# Side-chain replacements in a minibinder for an Acinetobacter Knr4/Smi1-like protein

The target was a Knr4/Smi1-like domain-containing protein from Acinetobacter.

Target sequence: MNAITIISDYGEVNIDVIRDFENSKQVEFPKKYVDLISKYNGLSFIESWFNYINYDGEIDEASFSFLAYGNPIGSSSIESSQDFDIYSYNKIINFGTVGNGDYISFDYRSDLFSKDPQIVMLLHDKYVEDEDGNLKMKIIKIADNFNNFLDMLHS

Starting binder sequence: GNMTEKEFEEEVERLTQLLIRFFKNMLSHLKSWTEEVTLDVDGRTVTIIIYNDDGVVTYEIFIQ

In silico complex, binder last:
Amino acid sequence: MNAITIISDYGEVNIDVIRDFENSKQVEFPKKYVDLISKYNGLSFIESWFNYINYDGEIDEASFSFLAYGNPIGSSSIESSQDFDIYSYNKIINFGTVGNGDYISFDYRSDLFSKDPQIVMLLHDKYVEDEDGNLKMKIIKIADNFNNFLDMLHS
Amino acid sequence: GNMTEKEFEEEVERLTQLLIRFFKNMLSHLKSWTEEVTLDVDGRTVTIIIYNDDGVVTYEIFIQ
């Protein structure tokens, strides 16, 4: 990740808040994520665009923003953005959003003990039906890990 | 700061256009919005207020 130009954040957050959230999900988040978000809670920044292959197989572009801990006024809360019932997956943890309402997430489905899970996008308006008839958001792979995701970001 | 006044004004305008792009994308579900950003540009505090009124975008820049 190159130098960032901060648009907004909600200040520092005590690392114990982040650790408690990790424990509630029984995962360990990547170190670079924890270091960054503890200093800049709910960070939004100019160099936040990434290119990806969309669901139709075309090159597309999206802008990323972090979810915030502690439910600050005006924020998109990480605590309330983990709907695992009808439209989400238990082993996928949302940590950011893009402008159209899609989520950017850590994907622990292949290894719950990973310290460096792959990064995926959950599509807010496209669904698949699983074997039990439940609707789940469609998933697009974005990056092999969090650091690679940060390296994709540009202005 | 290292910038000439011309370079500073050009950088502020560049950042303003990038902010407009960012907010139009992140707030695309809203018909109208106002956003305020304070930046440090070459050691100077710059506040940029961006208005979107039903697709008509305007902005104000304050340098402190």

All structures and binding outcomes below were predicted from models of the target–binder complex, and none was measured.

## 1. N25P

Predicted affinity for the N25P variant fell sharply. Asn25, in the binder's helix, had rested against target Trp49, whereas the proline variant could not be placed reliably on the target. Proline lacks the backbone NH needed for helical hydrogen bonding, so it probably distorted the helix. The starting design was kept.

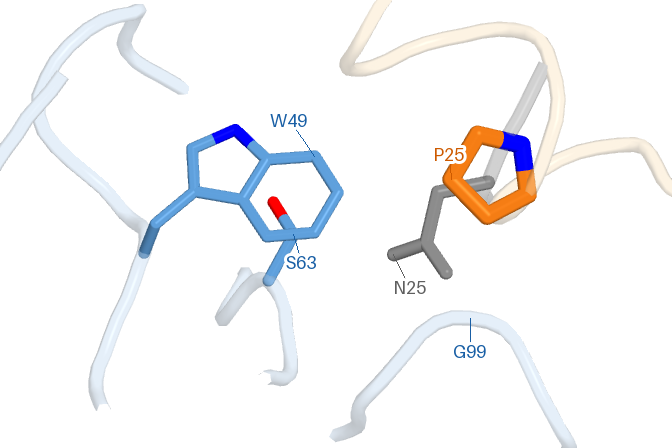
N25P overlaid on the earlier pose near target Trp49, Ser63 and Gly99, with the old side chain gray, the new one orange and target residues blue. In every panel, a dashed line is a polar contact in that particular model; the description keeps to bonds found in a majority of the models.

## 2. N25W+M26Q

In the model, N25W+M26Q seemed to help binding. Binder Trp25 kept the contact that asparagine had made with target Trp49, extended it to Ala62 and Ser63, and formed a hydrogen bond to the Val98 backbone. Binder Gln26 traded methionine's packing against target Ser63, Val98 and Gly99 for a hydrogen bond to Ser63.

The indole offers both a broad surface and an NH donor, which plausibly suited this site, although the two replacements were not tested separately. Both were carried forward in the best design so far.

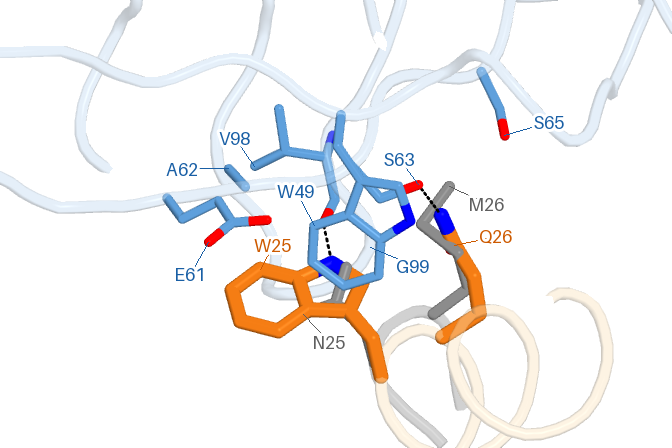
N25W+M26Q with target Trp49, Ala62, Ser63, Val98 and Gly99.

## 3. L19F+W25Y

For L19F+W25Y, the computed consequence was much weaker binding. No dependable complex emerged, so the new contacts were unknown. Binder Leu19 had lain against target Ile7 and Ile46, where a rigid phenyl ring may have been too bulky. Tyrosine may also have failed to reproduce the packing and hydrogen-bond geometry of binder Trp25. Neither replacement was kept.

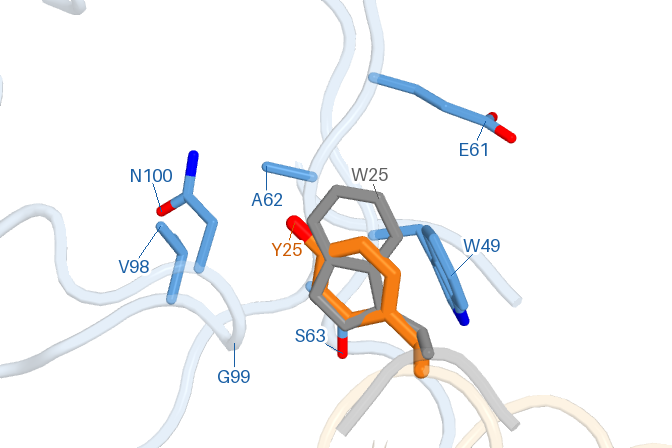
The W25Y replacement near target Trp49, Ala62, Ser63 and Val98.

## 4. L15K+F23Y

Expected affinity dropped steeply with L15K+F23Y. Leu15 of the binder's helix had only grazed target Ile46, while binder Phe23 had rested on target Ile7. The variant had no well-defined binding position. Adding a charge and a hydroxyl near these nonpolar side chains may have been unfavorable, but their effects could not be separated. The pair was discarded.

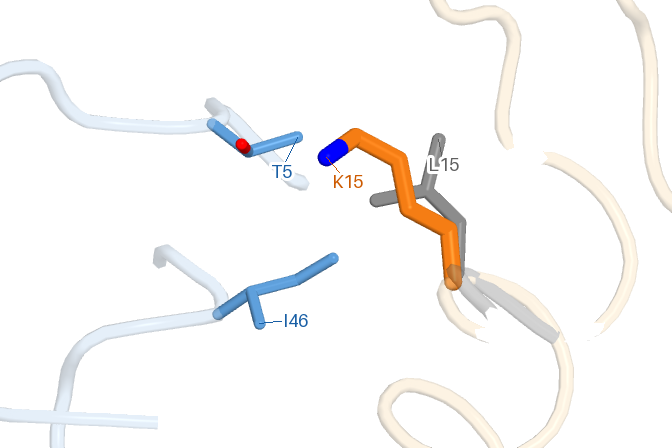
The L15K replacement near target Thr5 and Ile46.

## 5. L15R+L18K

L15R+L18K appeared to hurt predicted binding severely and was rejected. Both binder leucines had faced target Ile46, Leu15 only marginally, and Leu18 had also touched target Ser155. The modelled placement became unreliable. The variant put positive charges on neighboring helical turns beside an isoleucine, which could offer them no compensating interaction, a possible source of the loss.

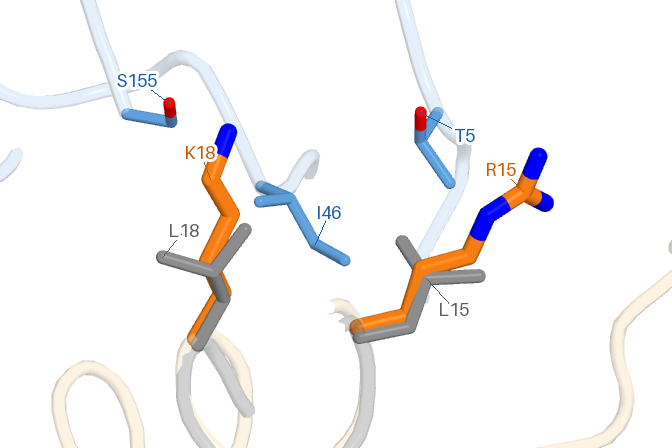
L15R+L18K overlaid on the earlier pose, with target Thr5, Ile46 and Ser155.

## 6. L18Q

With L18Q, modelled binding held about level. Binder Gln18 still lay against target Ile46 and replaced leucine's packing on target Ser155 with a hydrogen bond. Elsewhere, binder Trp25 lost its hydrogen bond to the target's Val98 backbone, so gain and loss may have cancelled. The position evidently tolerated a neutral polar side chain, but the best design so far retained Leu18.

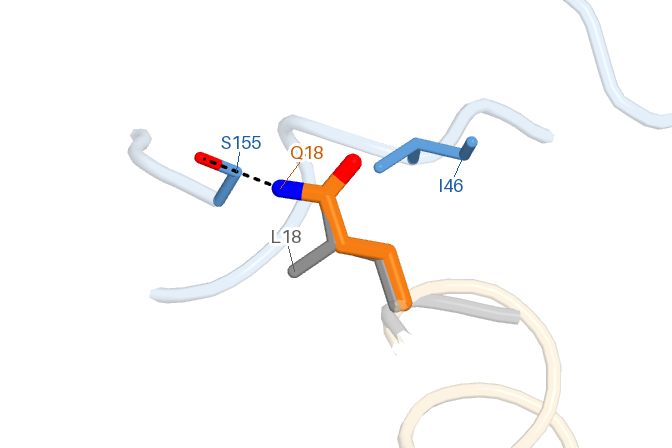
L18Q with target Ile46 and Ser155.

## 7. L19V+F23L

Predicted affinity for the L19V+F23L variant went down. Binder Val19 still reached target Ile46 but, unlike leucine, no longer met Ile7. Binder Leu23 lost phenylalanine's contact with the same Ile7 and made no other lasting contact with the target. Both smaller side chains had thus withdrawn from one hydrophobic residue, which likely explained the decline. They were not adopted.

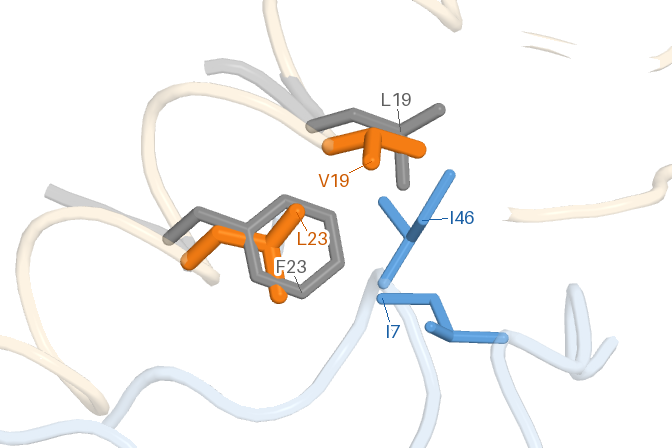
L19V+F23L with target Ile7 and Ile46.

## 8. L18F+R21K

L18F+R21K seemed to damage binding badly in the model, leaving the binder's position unresolved. Binder Arg21 had lain against target Trp49, formed a salt bridge with Glu61 and donated a hydrogen bond to the Ser155 backbone. Lysine keeps the charge but lacks the flat, branched guanidinium group that can serve several partners at once. Phenylalanine might also have crowded the site of binder Leu18, between target Ile46 and Ser155. Neither replacement was retained.

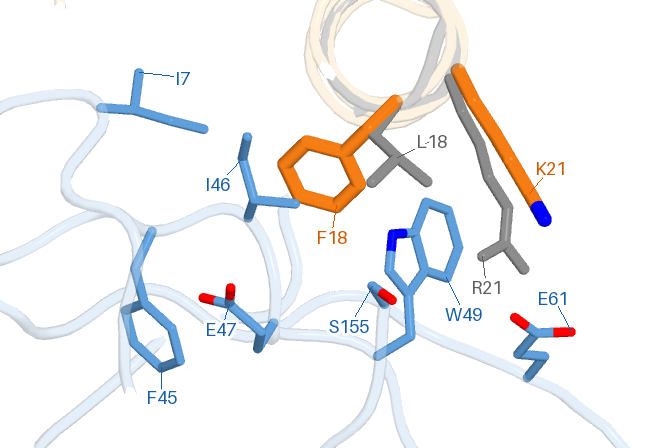
L18F+R21K overlaid on the earlier pose, with target Ile46, Trp49, Glu61 and Ser155.

## 9. L18F+L19H

The computed result for L18F+L19H was far poorer binding, again without a trustworthy complex. Rings replaced the adjacent binder leucines that had covered target Ile46, and histidine brought polar atoms to the contact with target Ile7. Phe18 had now appeared in two unfavorable designs, but never alone, so its own contribution remained uncertain. Both leucines were kept.

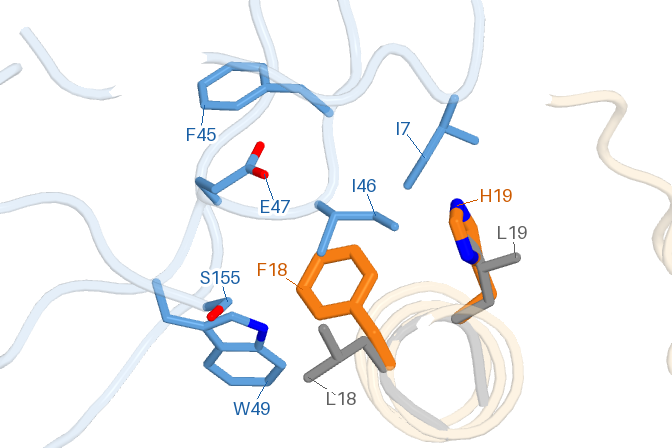
L18F+L19H overlaid on the earlier pose, with target Ile7, Ile46 and Ser155.

## 10. F22V

Predicted affinity rose for the F22V variant. Phe22 in the binder's helix had contacted target Ile7, and Val22 preserved that contact while adding one with Trp49. Because the smaller side chain gained a partner, the aromatic ring may have prevented the helix from seating closely. F22V joined N25W+M26Q in the best design so far.

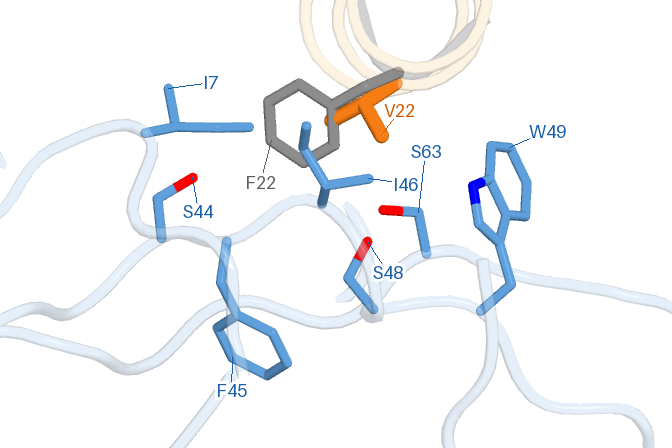
F22V with target Ile7, Ile46, Trp49 and Ser63.

## 11. W25F+Q26F

W25F+Q26F appeared to harm modelled binding greatly, and the binder moved to a different pose. Binder Phe25 left the site at target Trp49 for a surface including Asp83, Ile86, Tyr87 and Tyr103. Binder Phe26 lay among target residues including Tyr87, Leu123 and His124, whereas glutamine had hydrogen-bonded to the side chain and backbone of Ser63.

Phenylalanine side chains cannot supply the hydrogen bonds that Trp25 and Gln26 had made, which may have destabilized the original pose. The variant was set aside.

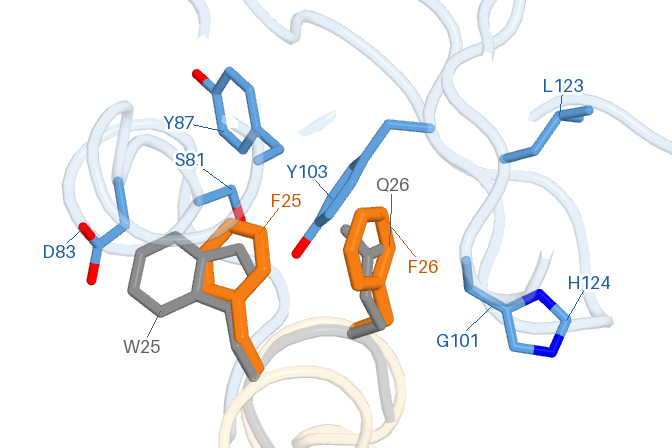
W25F+Q26F with the old binder overlaid on the new pose, near target Asp83, Tyr87, Tyr103 and His124.

## 12. Q26Y

For Q26Y, predicted binding worsened markedly. The hydrogen bonds from binder Gln26 to target Ser63 had been well defined, but the tyrosine variant gave no credible placement from which to read new contacts. The cause was therefore unclear, and the result applied only to this sequence background. Gln26 stayed in the best design so far.

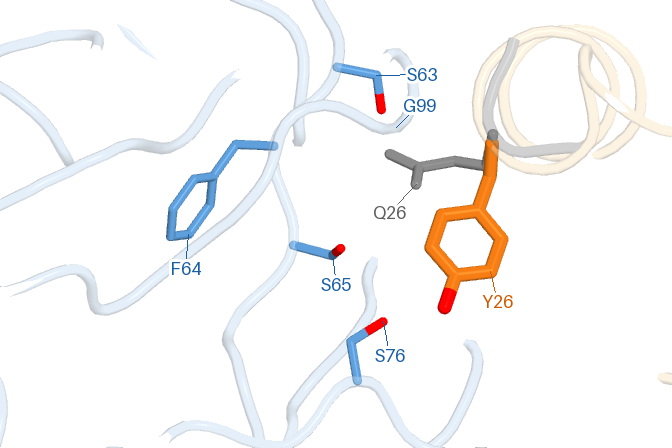
Q26Y overlaid on the earlier pose, with target Ser63, Phe64, Ser65 and Gly99.

## 13. K6E

Computed affinity for the K6E variant stayed about the same. Neither lysine nor glutamate at this position, early in the binder's helix, made a persistent contact with the target. The charge reversal was presumably too far from the interface to matter, and it was not carried forward.

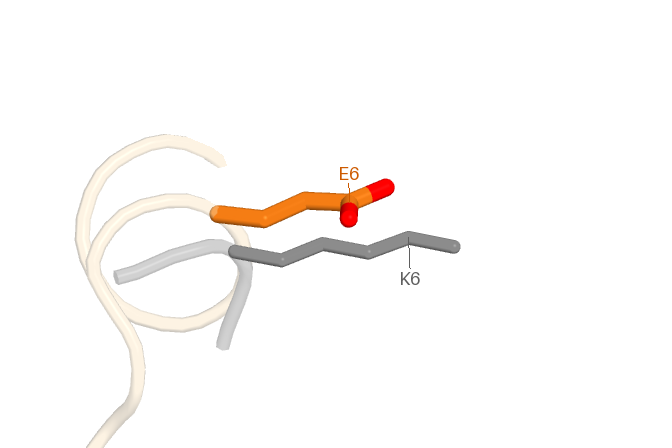
K6E, with no target residue close enough to be drawn.

## 14. L18T

L18T seemed to weaken predicted binding substantially. Binder Thr18 maintained contact with target Ile46 but lost Ser155, which both leucine and glutamine had reached. Threonine is shorter and, being β-branched, less favorable in a helix. Either property might have contributed, while polarity alone was an unlikely cause because glutamine had been tolerated. The replacement was dropped.

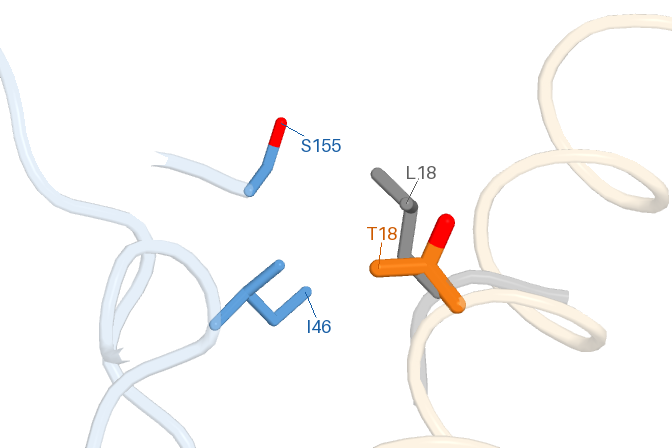
L18T with target Ile46 and Ser155.

## 15. V22Y+V37I

With V22Y+V37I, modelled binding declined. Binder Tyr22 kept the contact with target Ile7 and formed a hydrogen bond to Ser44, but lost valine's contact with Trp49. In the binder's first strand, Ile37 only brushed target Ile7, against which valine had packed. Neither aromatic residue tried at position 22 had engaged Trp49, consistent with a preference for a compact side chain, though V37I may have shared in the loss. Both valines were retained.

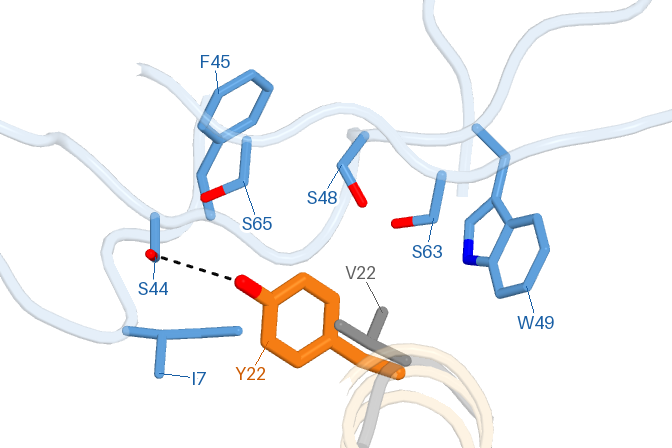
The V22Y replacement with target Ile7, Ser44 and Trp49.

## 16. L15Q+F23W

Expected affinity for the L15Q+F23W variant fell a long way, and its placement was uncertain. Glutamine removed a hydrophobic binder side chain at the edge of target Ile46, while tryptophan enlarged the ring that had rested on target Ile7. Lost nonpolar contact or crowding could have been responsible. The pair was not kept.

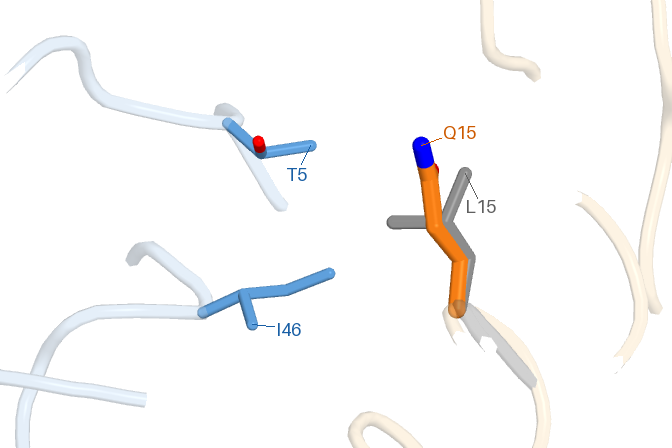
The L15Q replacement overlaid on the earlier pose, near target Thr5 and Ile46.

## 17. L18Q+Q26Y

L18Q+Q26Y appeared to help binding in the model. Binder Gln18 again contacted target Ile46 and hydrogen-bonded to Ser155. Binder Tyr26 kept glutamine's hydrogen bonds to target Ser63, added others to the Phe64 and Ser65 backbone, and laid its ring against Ser63, Val98 and Gly99. Elsewhere, binder Leu39 gained contact with target Thr5, while binder Arg21 lost its hydrogen bond to the Ser155 backbone.

In the predictions, L18Q had been neutral before Val22 was introduced, and Q26Y alone had been strongly unfavorable, so the gain appeared to depend on the combination. Gln18 may have allowed a small shift that accommodated tyrosine, but the contacts did not establish this. Both replacements were kept.

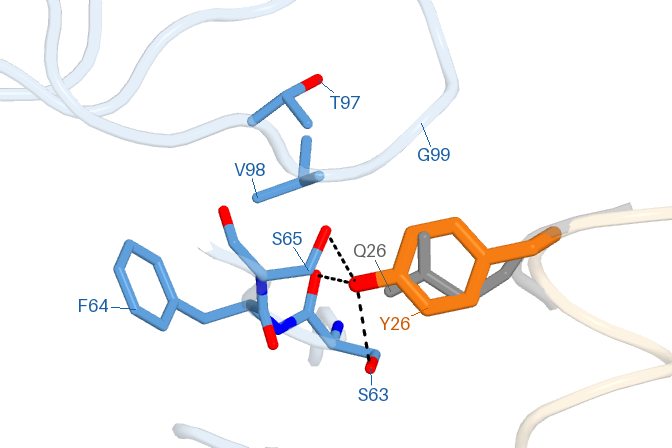
The Q26Y replacement with target Ser63, Phe64, Ser65, Val98 and Gly99.

## Resulting design and target preferences

Design 17 was the best overall. It differed from the start by L18Q+F22V+N25W+M26Y, had a confidently modelled interface and was predicted to bind far better.

Final binder sequence: GNMTEKEFEEEVERLTQQLIRVFKWYLSHLKSWTEEVTLDVDGRTVTIIIYNDDGVVTYEIFIQ

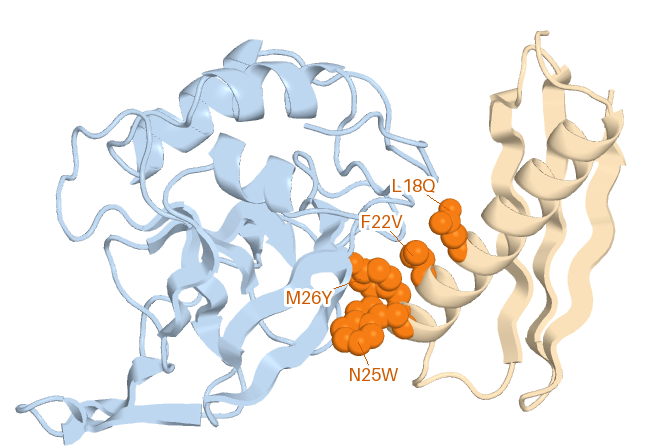
The final complex, with the target pale blue, the binder pale orange and side chains that differ from the start shown as orange spheres.

The predictions favored hydrophobic coverage of the target loops bearing Ile7 and Ile46. Binder Leu19 spanned both residues, Phe23 and Val37 added to the Ile7 contact, and Leu39 met nearby Thr5. A compact valine was preferred at binder position 22, where it bridged target Ile7 and Trp49. Position 18 suited a medium-length side chain reaching both target Ile46 and Ser155, either leucine or, alongside Tyr26, glutamine.

Around target Trp49 and the Glu61–Ser65 strand, the models favored side chains combining flat surfaces with polar groups. Binder Arg21 lay on Trp49 and paired with Glu61, while Trp25 covered Trp49 and hydrogen-bonded to the Val98 backbone. Position 26 suited a hydrogen-bonding partner for target Ser63, with tyrosine favored only in the presence of Gln18.

The predictions argued against proline at binder position 25 and threonine at 18. They also disfavored, on evidence from paired replacements only, positive charges beside target Ile46, rings at binder position 19, smaller side chains at 19 and 23, larger rings at 23, and substitutes for Leu15, Arg21 or Trp25.